# Fitting a minibinder to a MerR-type protein surface

The surface covered by this 66-residue minibinder lay on an HTH merR-type domain-containing protein from Actinomycetes. It combined loops bearing proline, cysteine and isoleucine with neighbouring helices rich in polar and charged side chains. All structures and binding effects described here were computed, not measured.

Target sequence: MRISEVSAQTGIAPRLLRYYEEQGLLVPDRNSSGYRDYTATDAEVARRIRQLLDAGLSTAAIRTVLPCLTERAGRLAPICEETIADLKREQVRIEKSIQALTVSRNAIAGVISAGAPGRTSSQSGATG

Starting binder sequence: SREDRNRYYRRHLGFFIKELRKARAAGDRELFEEVVYLFRTFKRQNEGSDDEEIQRLIREADEAAR

Structure prediction before any mutation:
């Protein structure tokens, strides 16, 4: 498959497919004309990379876990304990980010509340 | 770097060799074929490495996958 065909089948933009290659995550063959020649397996791998990026993993973390991931019942599943350990480390990193974002959201909510118009001054309108 | 890439390849080839041998010893044909598929996908990405230890590990994994 050419890059445009893989893009259409996976919904992944061609620039992202090239980025995955630059990061060493996806290594398509080249045909005799020098064009990338993606296989069905390459398309599967590309979808997995996208899923892991959407889950918040860095490209470095994805590179570590990706070779030992399979699919079972429509879900990614690790085949070894080492990959489970790597994923647990990523889970901890994500949990810390959730905590930090919660603090940020609460701080912003406080700033917004401090700027909200009071009701007491709005009822002083004249009758006429 | 080349050293970081070689360490990455050695690490994962070691995992595949271990998992292939475990699945074969357990008689788990379905798991064995699944690990073979993942190893062959990984190996295609490592074609062209000239590191002697990596080439030896690839041969060992190929043998384990037979």

Binder helix 1 ran from target R63 and T64, across the P67 and C68 loop, to target C80, E82 and D86. Binder helix 2 reached from target T70, R72 and I79 to target V27, T41 and D42. Each variant was made from the best design so far, called the current lead, and compared with it.

## The charged edges

The first mutation was R5->D, in binder helix 1, where the arginine had no lasting contact with the target. With aspartate in place, predicted binding rose, and this variant became the current lead.

Binder D5 formed a salt bridge with target R63. Replacing a positive side chain with a negative one near that arginine probably accounted for the gain.

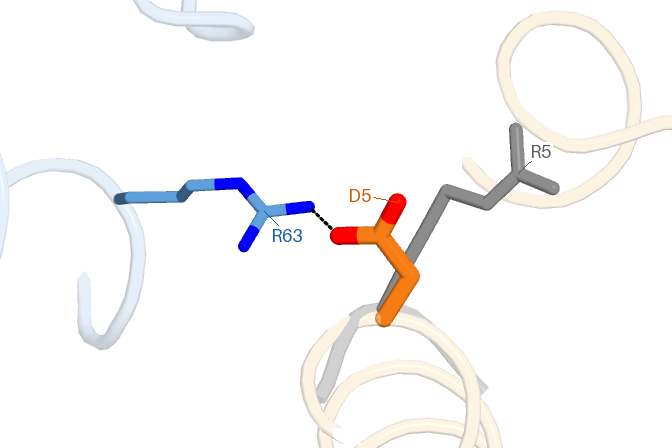
R5->D beside target R63, with the old side chain in gray, the new one in orange and the target residue in blue. Dashes in these pictures mark polar contacts in a single prediction; only those that persist from model to model count as bonds in the text.

R44->V changed a helix 2 arginine that only grazed target D29 and D42 in the current lead. According to the prediction, it made the binder far worse at holding the target, and it was dropped.

No reliable bound arrangement emerged. Such light contacts did not explain so large a loss, although opposite charges attract without close packing, and valine may have given up that attraction.

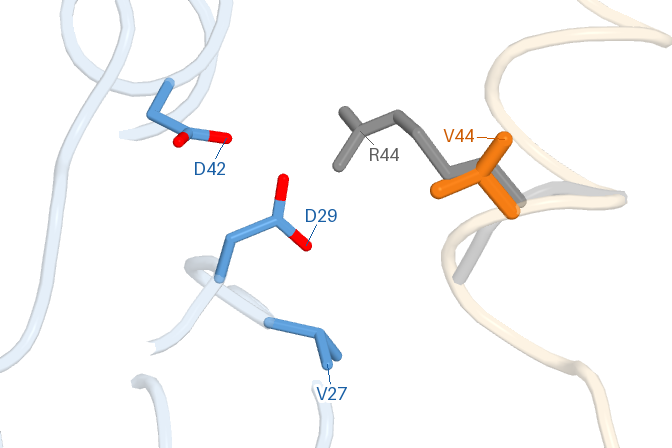
R44->V overlaid on the earlier design's pose, with target V27, D29 and D42.

## Helix 1 and the proline and cysteine loops

One variant combined Y8->V, F15->H, E19->V and Y37->G. In helix 1, Y8 had rested against target R63 and hydrogen-bonded to its backbone, while F15 lay on target C68 and E82. Binder E19 had touched target C80 and bonded to the backbone of target E81, close to the like charges of E81 and E82. In helix 2, Y37 had hydrogen-bonded to target T41.

When these mutations were introduced, the model showed much looser binding, so the lead stayed. The binder could not be placed with confidence. Losing aromatic surface and hydrogen bonds together was a plausible cause, but no single mutation could be blamed.

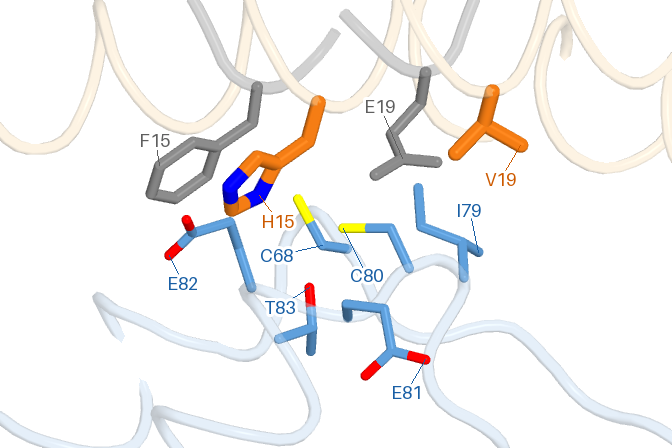
F15->H and E19->V with target C68, I79, C80, E81, E82 and T83.

Consider H12->Y and F15->V in helix 1, made together with L31->W and Q45->E in helix 2. Binder H12 had contacted target T64 and P67, hydrogen-bonding to the T64 backbone. Binder F15 had covered target C68 and E82, L31 had met target I79, and Q45 had met target V27. Relative to the current lead, predicted affinity was sharply lowered, and the set was discarded.

There was no dependable complex to inspect. The larger rings may have crowded the interface while valine left a gap, but these effects were not separated.

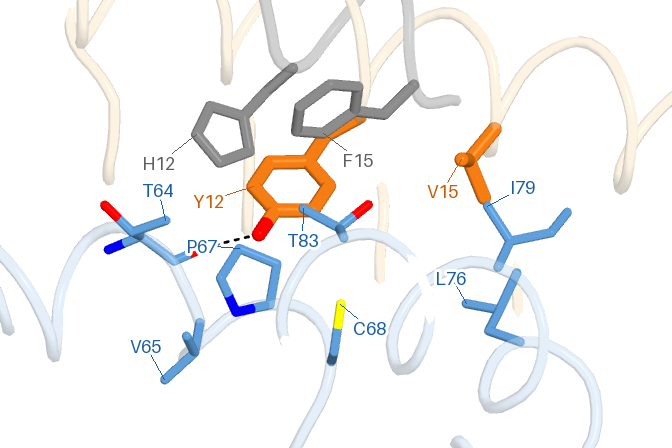
H12->Y and F15->V among target residues including T64, P67, C68 and I79.

F16->H replaced a helix 1 phenylalanine that lay against target P67 and C68. The computed call was that binding went far down, so phenylalanine stayed.

Binder H16 made a hydrogen bond to the backbone of target P67, but the earlier packing was gone. Proline and cysteine offer a largely nonpolar surface, and the new bond apparently could not repay the loss of a hydrophobic ring against it.

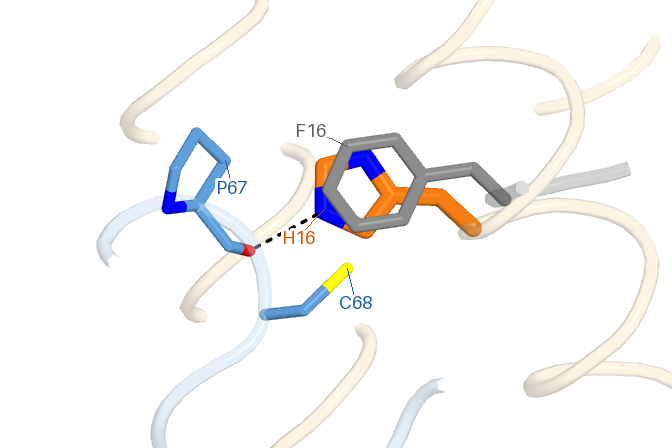
F16->H next to target P67 and C68.

## The face of helix 2

L38->I altered a helix 2 leucine nestled against target C68, L69 and I79. The model's output was severely impaired binding, and the mutation was not kept.

The variant had no well-defined position on the target. Isoleucine has the same volume as leucine but branches nearer the backbone, so it may have put bulk where there was little room.

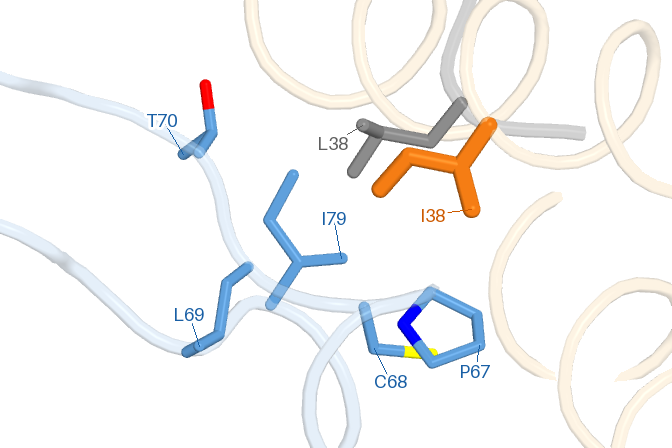
L38->I superimposed on the earlier design's pose, with target P67, C68, L69, T70 and I79.

Next door, Y37->Q replaced the binder tyrosine that hydrogen-bonded to target T41. With glutamine in place, predicted binding stayed about level, and the lead was unchanged.

Binder Q37 found no steady partner, and the contact between binder Q45 and target V27 also disappeared. This suggested that neither interaction contributed much in this design.

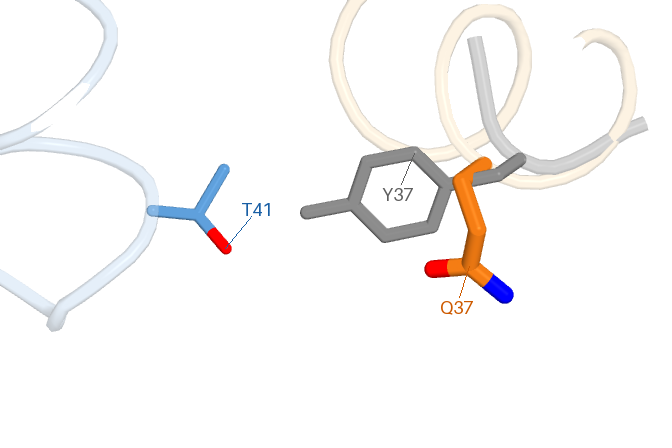
Y37->Q beside target T41.

V35->Y changed a helix 2 valine that sat against target I79. According to the prediction, the binder became much worse at holding the target, so valine was retained.

No trustworthy binding mode was found. Valine against isoleucine is a compact hydrophobic pairing, and a long tyrosine side chain probably did not fit the same space.

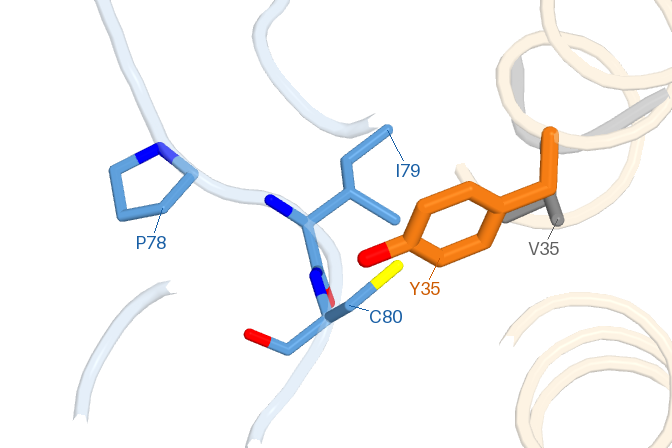
V35->Y laid over the earlier design's pose, with target P78, I79 and C80.

L31->K, Y37->K, T41->H and F42->L came together along helix 2. Binder L31 had touched target I79, Y37 had bonded to target T41, and F42 had leaned on target P67. The binder's own T41 had no stable contact. Introducing the set gave tighter modelled binding, and all four mutations passed into the current lead.

Binder K31 still lay against target I79, as lysine's long hydrocarbon stem allows. Binder K37 formed a salt bridge with target E44, H41 settled against target T41, and L42 only brushed target P67. In helix 1, Y8 gained contact with target P67 and F16 with target C80. The new charge pair and packing may both have helped, though no mutation could be credited individually.

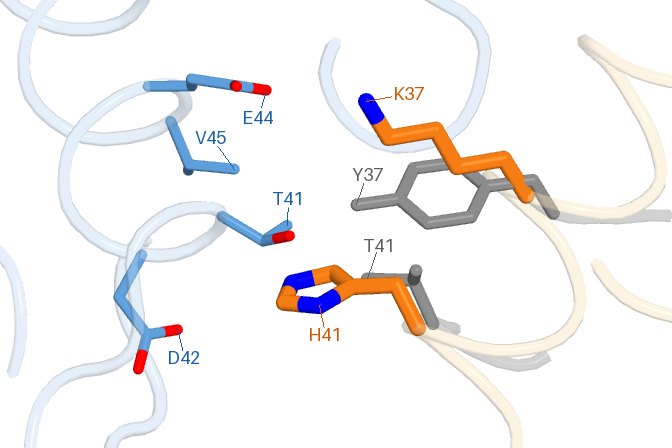
Binder mutations T41->H and Y37->K with target T41, D42, E44 and V45.

## Where both helices meet the central loops

Take Y8->D, F16->L, K31->M and L38->H, spread across both helices. Binder Y8 had bonded to the backbone of target R63 and touched R63 and P67, while F16 covered target P67, C68 and C80. Binder K31 had contacted target I79, and L38 had met target C68, L69 and I79. Against the current lead, expected affinity was greatly lowered, and none of these mutations was carried forward.

The model could not settle on a complex. Removing aromatic packing and putting polar groups near a hydrophobic patch were both possible causes.

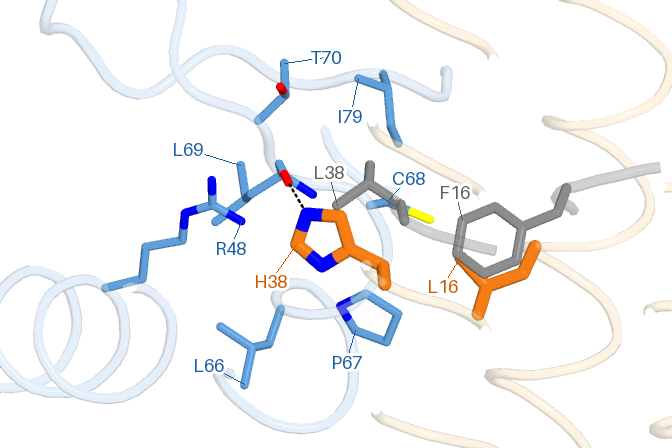
L38->H and F16->L among target residues including P67, C68, L69 and I79.

V35->Y was then made in the lead with the revised helix 2, where the valine still touched target I79. The predicted call was that binding went steeply down, and the lead stood.

Again the binder lacked a convincing placement. The same result in two backgrounds strengthened the inference that tyrosine was too large here.

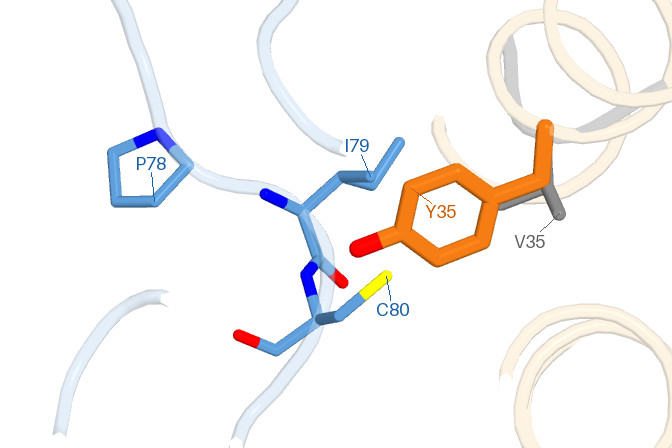
V35->Y mapped onto the earlier design's pose beside target P78, I79 and C80.

L38->F put an aromatic ring in place of the binder leucine contacting target C68, L69 and I79. The model returned heavily impaired binding, and the variant was set aside.

No bound structure could be assigned with confidence. As with isoleucine, being hydrophobic was not enough, and the rigid ring may have held helix 2 away from the target.

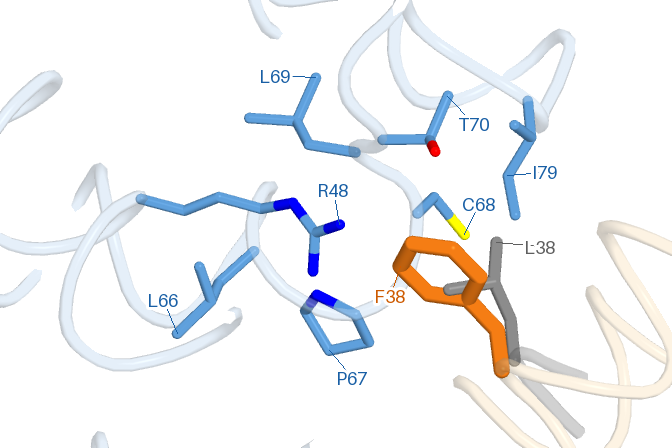
L38->F with target R48, L66, P67, C68, L69, T70 and I79.

L38->A shortened that same leucine, against target C68, L69 and I79, to a methyl side chain. With alanine in place, computed binding rose, making this the current lead.

Binder A38 only skimmed target P67 and I79, but binder E19 gained packing against target I79, and binder E34 against target T70. A small residue probably let the surrounding side chains seat better. That reading fitted the other substitutions here: a cramped site could tolerate leucine yet exclude isoleucine's early branch or a rigid ring.

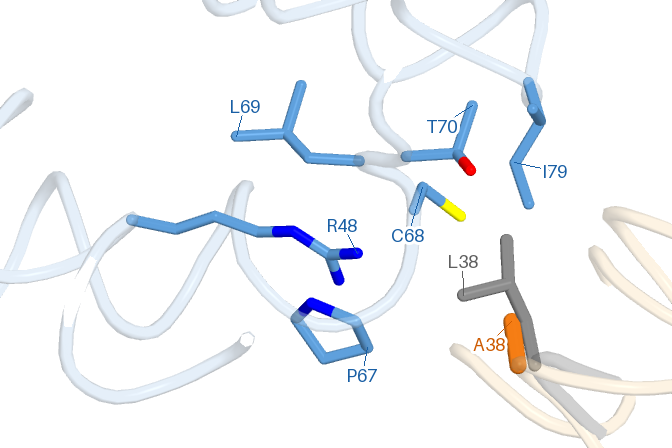
L38->A with target R48, P67, C68, L69, T70 and I79.

## The central patch and its polar rim

Y8->L, Y9->Q, R11->G and F16->M all fell in helix 1. Binder Y8 had packed against target R63 and P67 and bonded to the R63 backbone, while Y9 lightly touched target V27. Binder R11 had a salt bridge with target D86, and F16 lay over target P67, C68 and C80. According to the prediction, the combination left the binder far worse at holding the target, and it was rejected.

Its placement was too uncertain to read contacts from. Lost rings, a lost charge pair and glycine's tendency to weaken helices could each have contributed.

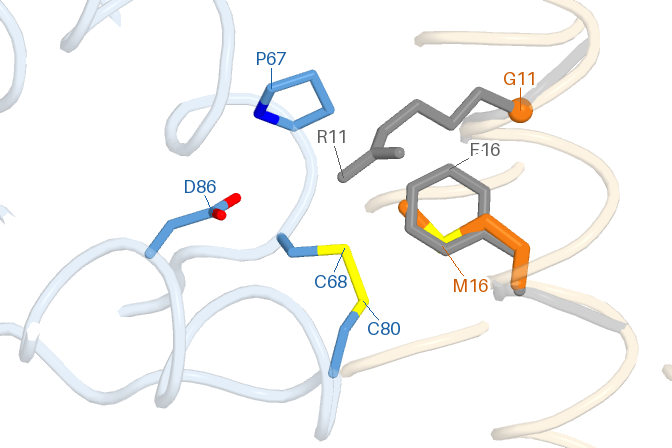
F16->M and R11->G overlaid on the earlier design's pose, with target P67, C68, C80 and D86.

Y9->R changed only the helix 1 tyrosine that grazed target V27. Once it was introduced, the model showed much looser binding, so tyrosine stayed.

Binder R9 made faint contact with target G24 and V27, and binder K31 gained a hydrogen bond to the backbone of target I79. However, binder Y8 lost both its bond to the target R63 backbone and its packing with target P67, while binder E19 came away from target I79. The tyrosine may therefore have helped position helix 1 despite touching little itself.

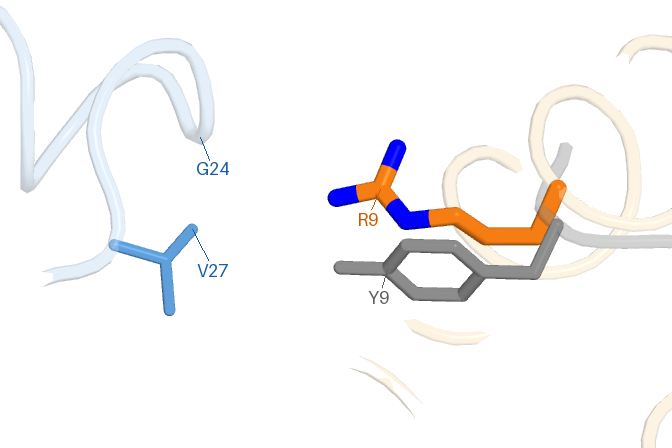
Y9->R near target G24 and V27.

Consider F16->L and K18->H in helix 1, with E34->D and A38->D in helix 2. Binder F16 had covered target P67, C68 and C80, and K18 had paired with target E82. Binder E34 had lain along target T70, R72 and I79, forming a salt bridge with R72, while A38 just reached target P67 and I79. Relative to the current lead, modelled affinity was drastically lowered, and the set was not adopted.

No credible complex resulted. Burying an aspartate beside nonpolar loops could have been costly, as could losing the phenyl ring or disturbing the salt bridges.

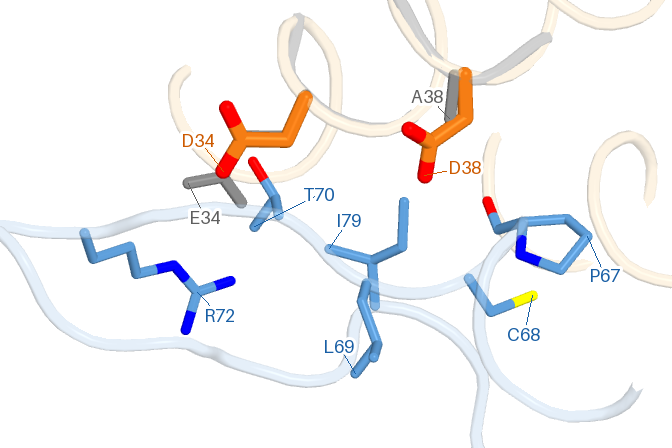
E34->D and A38->D placed on the earlier design's pose, with target P67, C68, L69, T70, R72 and I79.

K22->N replaced a helix 1 lysine that formed a salt bridge with target E81. The computed call was roughly flat binding, and the lead kept its lysine.

Binder N22 had no persistent target contact. The bridge was probably worth little, as is common at an interface edge where water competes for both charges.

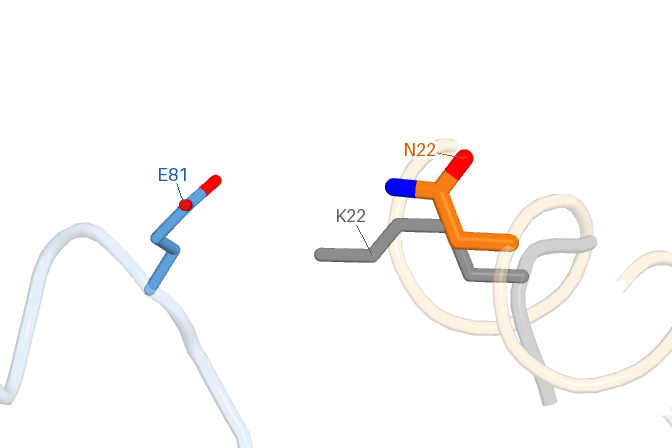
K22->N beside target E81.

## The whole interface

The best design overall carried R5->D, L31->K, Y37->K, L38->A, T41->H and F42->L. It was predicted to bind far better than the starting binder, and its interface was modelled with confidence.

Final binder sequence: SREDDNRYYRRHLGFFIKELRKARAAGDREKFEEVVKAFRHLKRQNEGSDDEEIQRLIREADEAAR

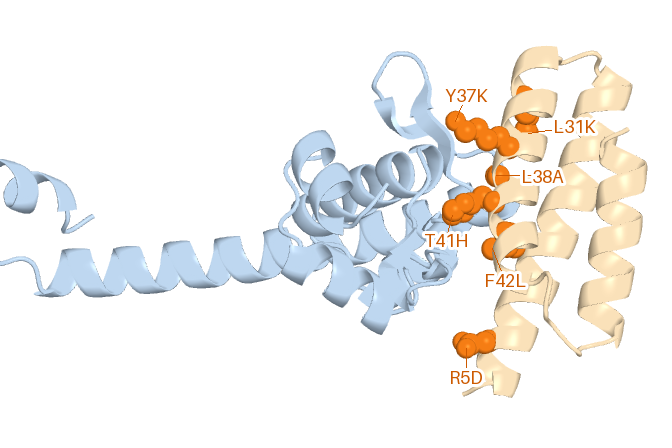
The final complex, with the target in pale blue, the binder in pale orange and side chains that differ from the start as orange spheres.

The predictions favored hydrophobic cover over target P67, C68 and C80. The clearest case was binder F16, where histidine was a poor substitute. Binder Y8, H12 and F15 extended that row of rings, with Y8 and H12 also bonding to the target backbone, although these three were changed only in combinations. Facing target I79, the preference was for compact nonpolar side chains: valine at binder position 35 and alanine at 38.

Around that centre, the predictions favored complementary charges, most directly aspartate at binder position 5 opposite target R63. Binder R11, K18, E34 and K37 paired with target D86, E82, R72 and E44, respectively, but their separate values were not established, and the bridge from binder K22 appeared dispensable.

The changes to avoid, by these predictions, were a polar replacement for binder F16, large rings at binder positions 35 or 38, and isoleucine at 38. They also favored keeping binder Y9 and R44, whose replacements were costly even though both side chains scarcely touched the target.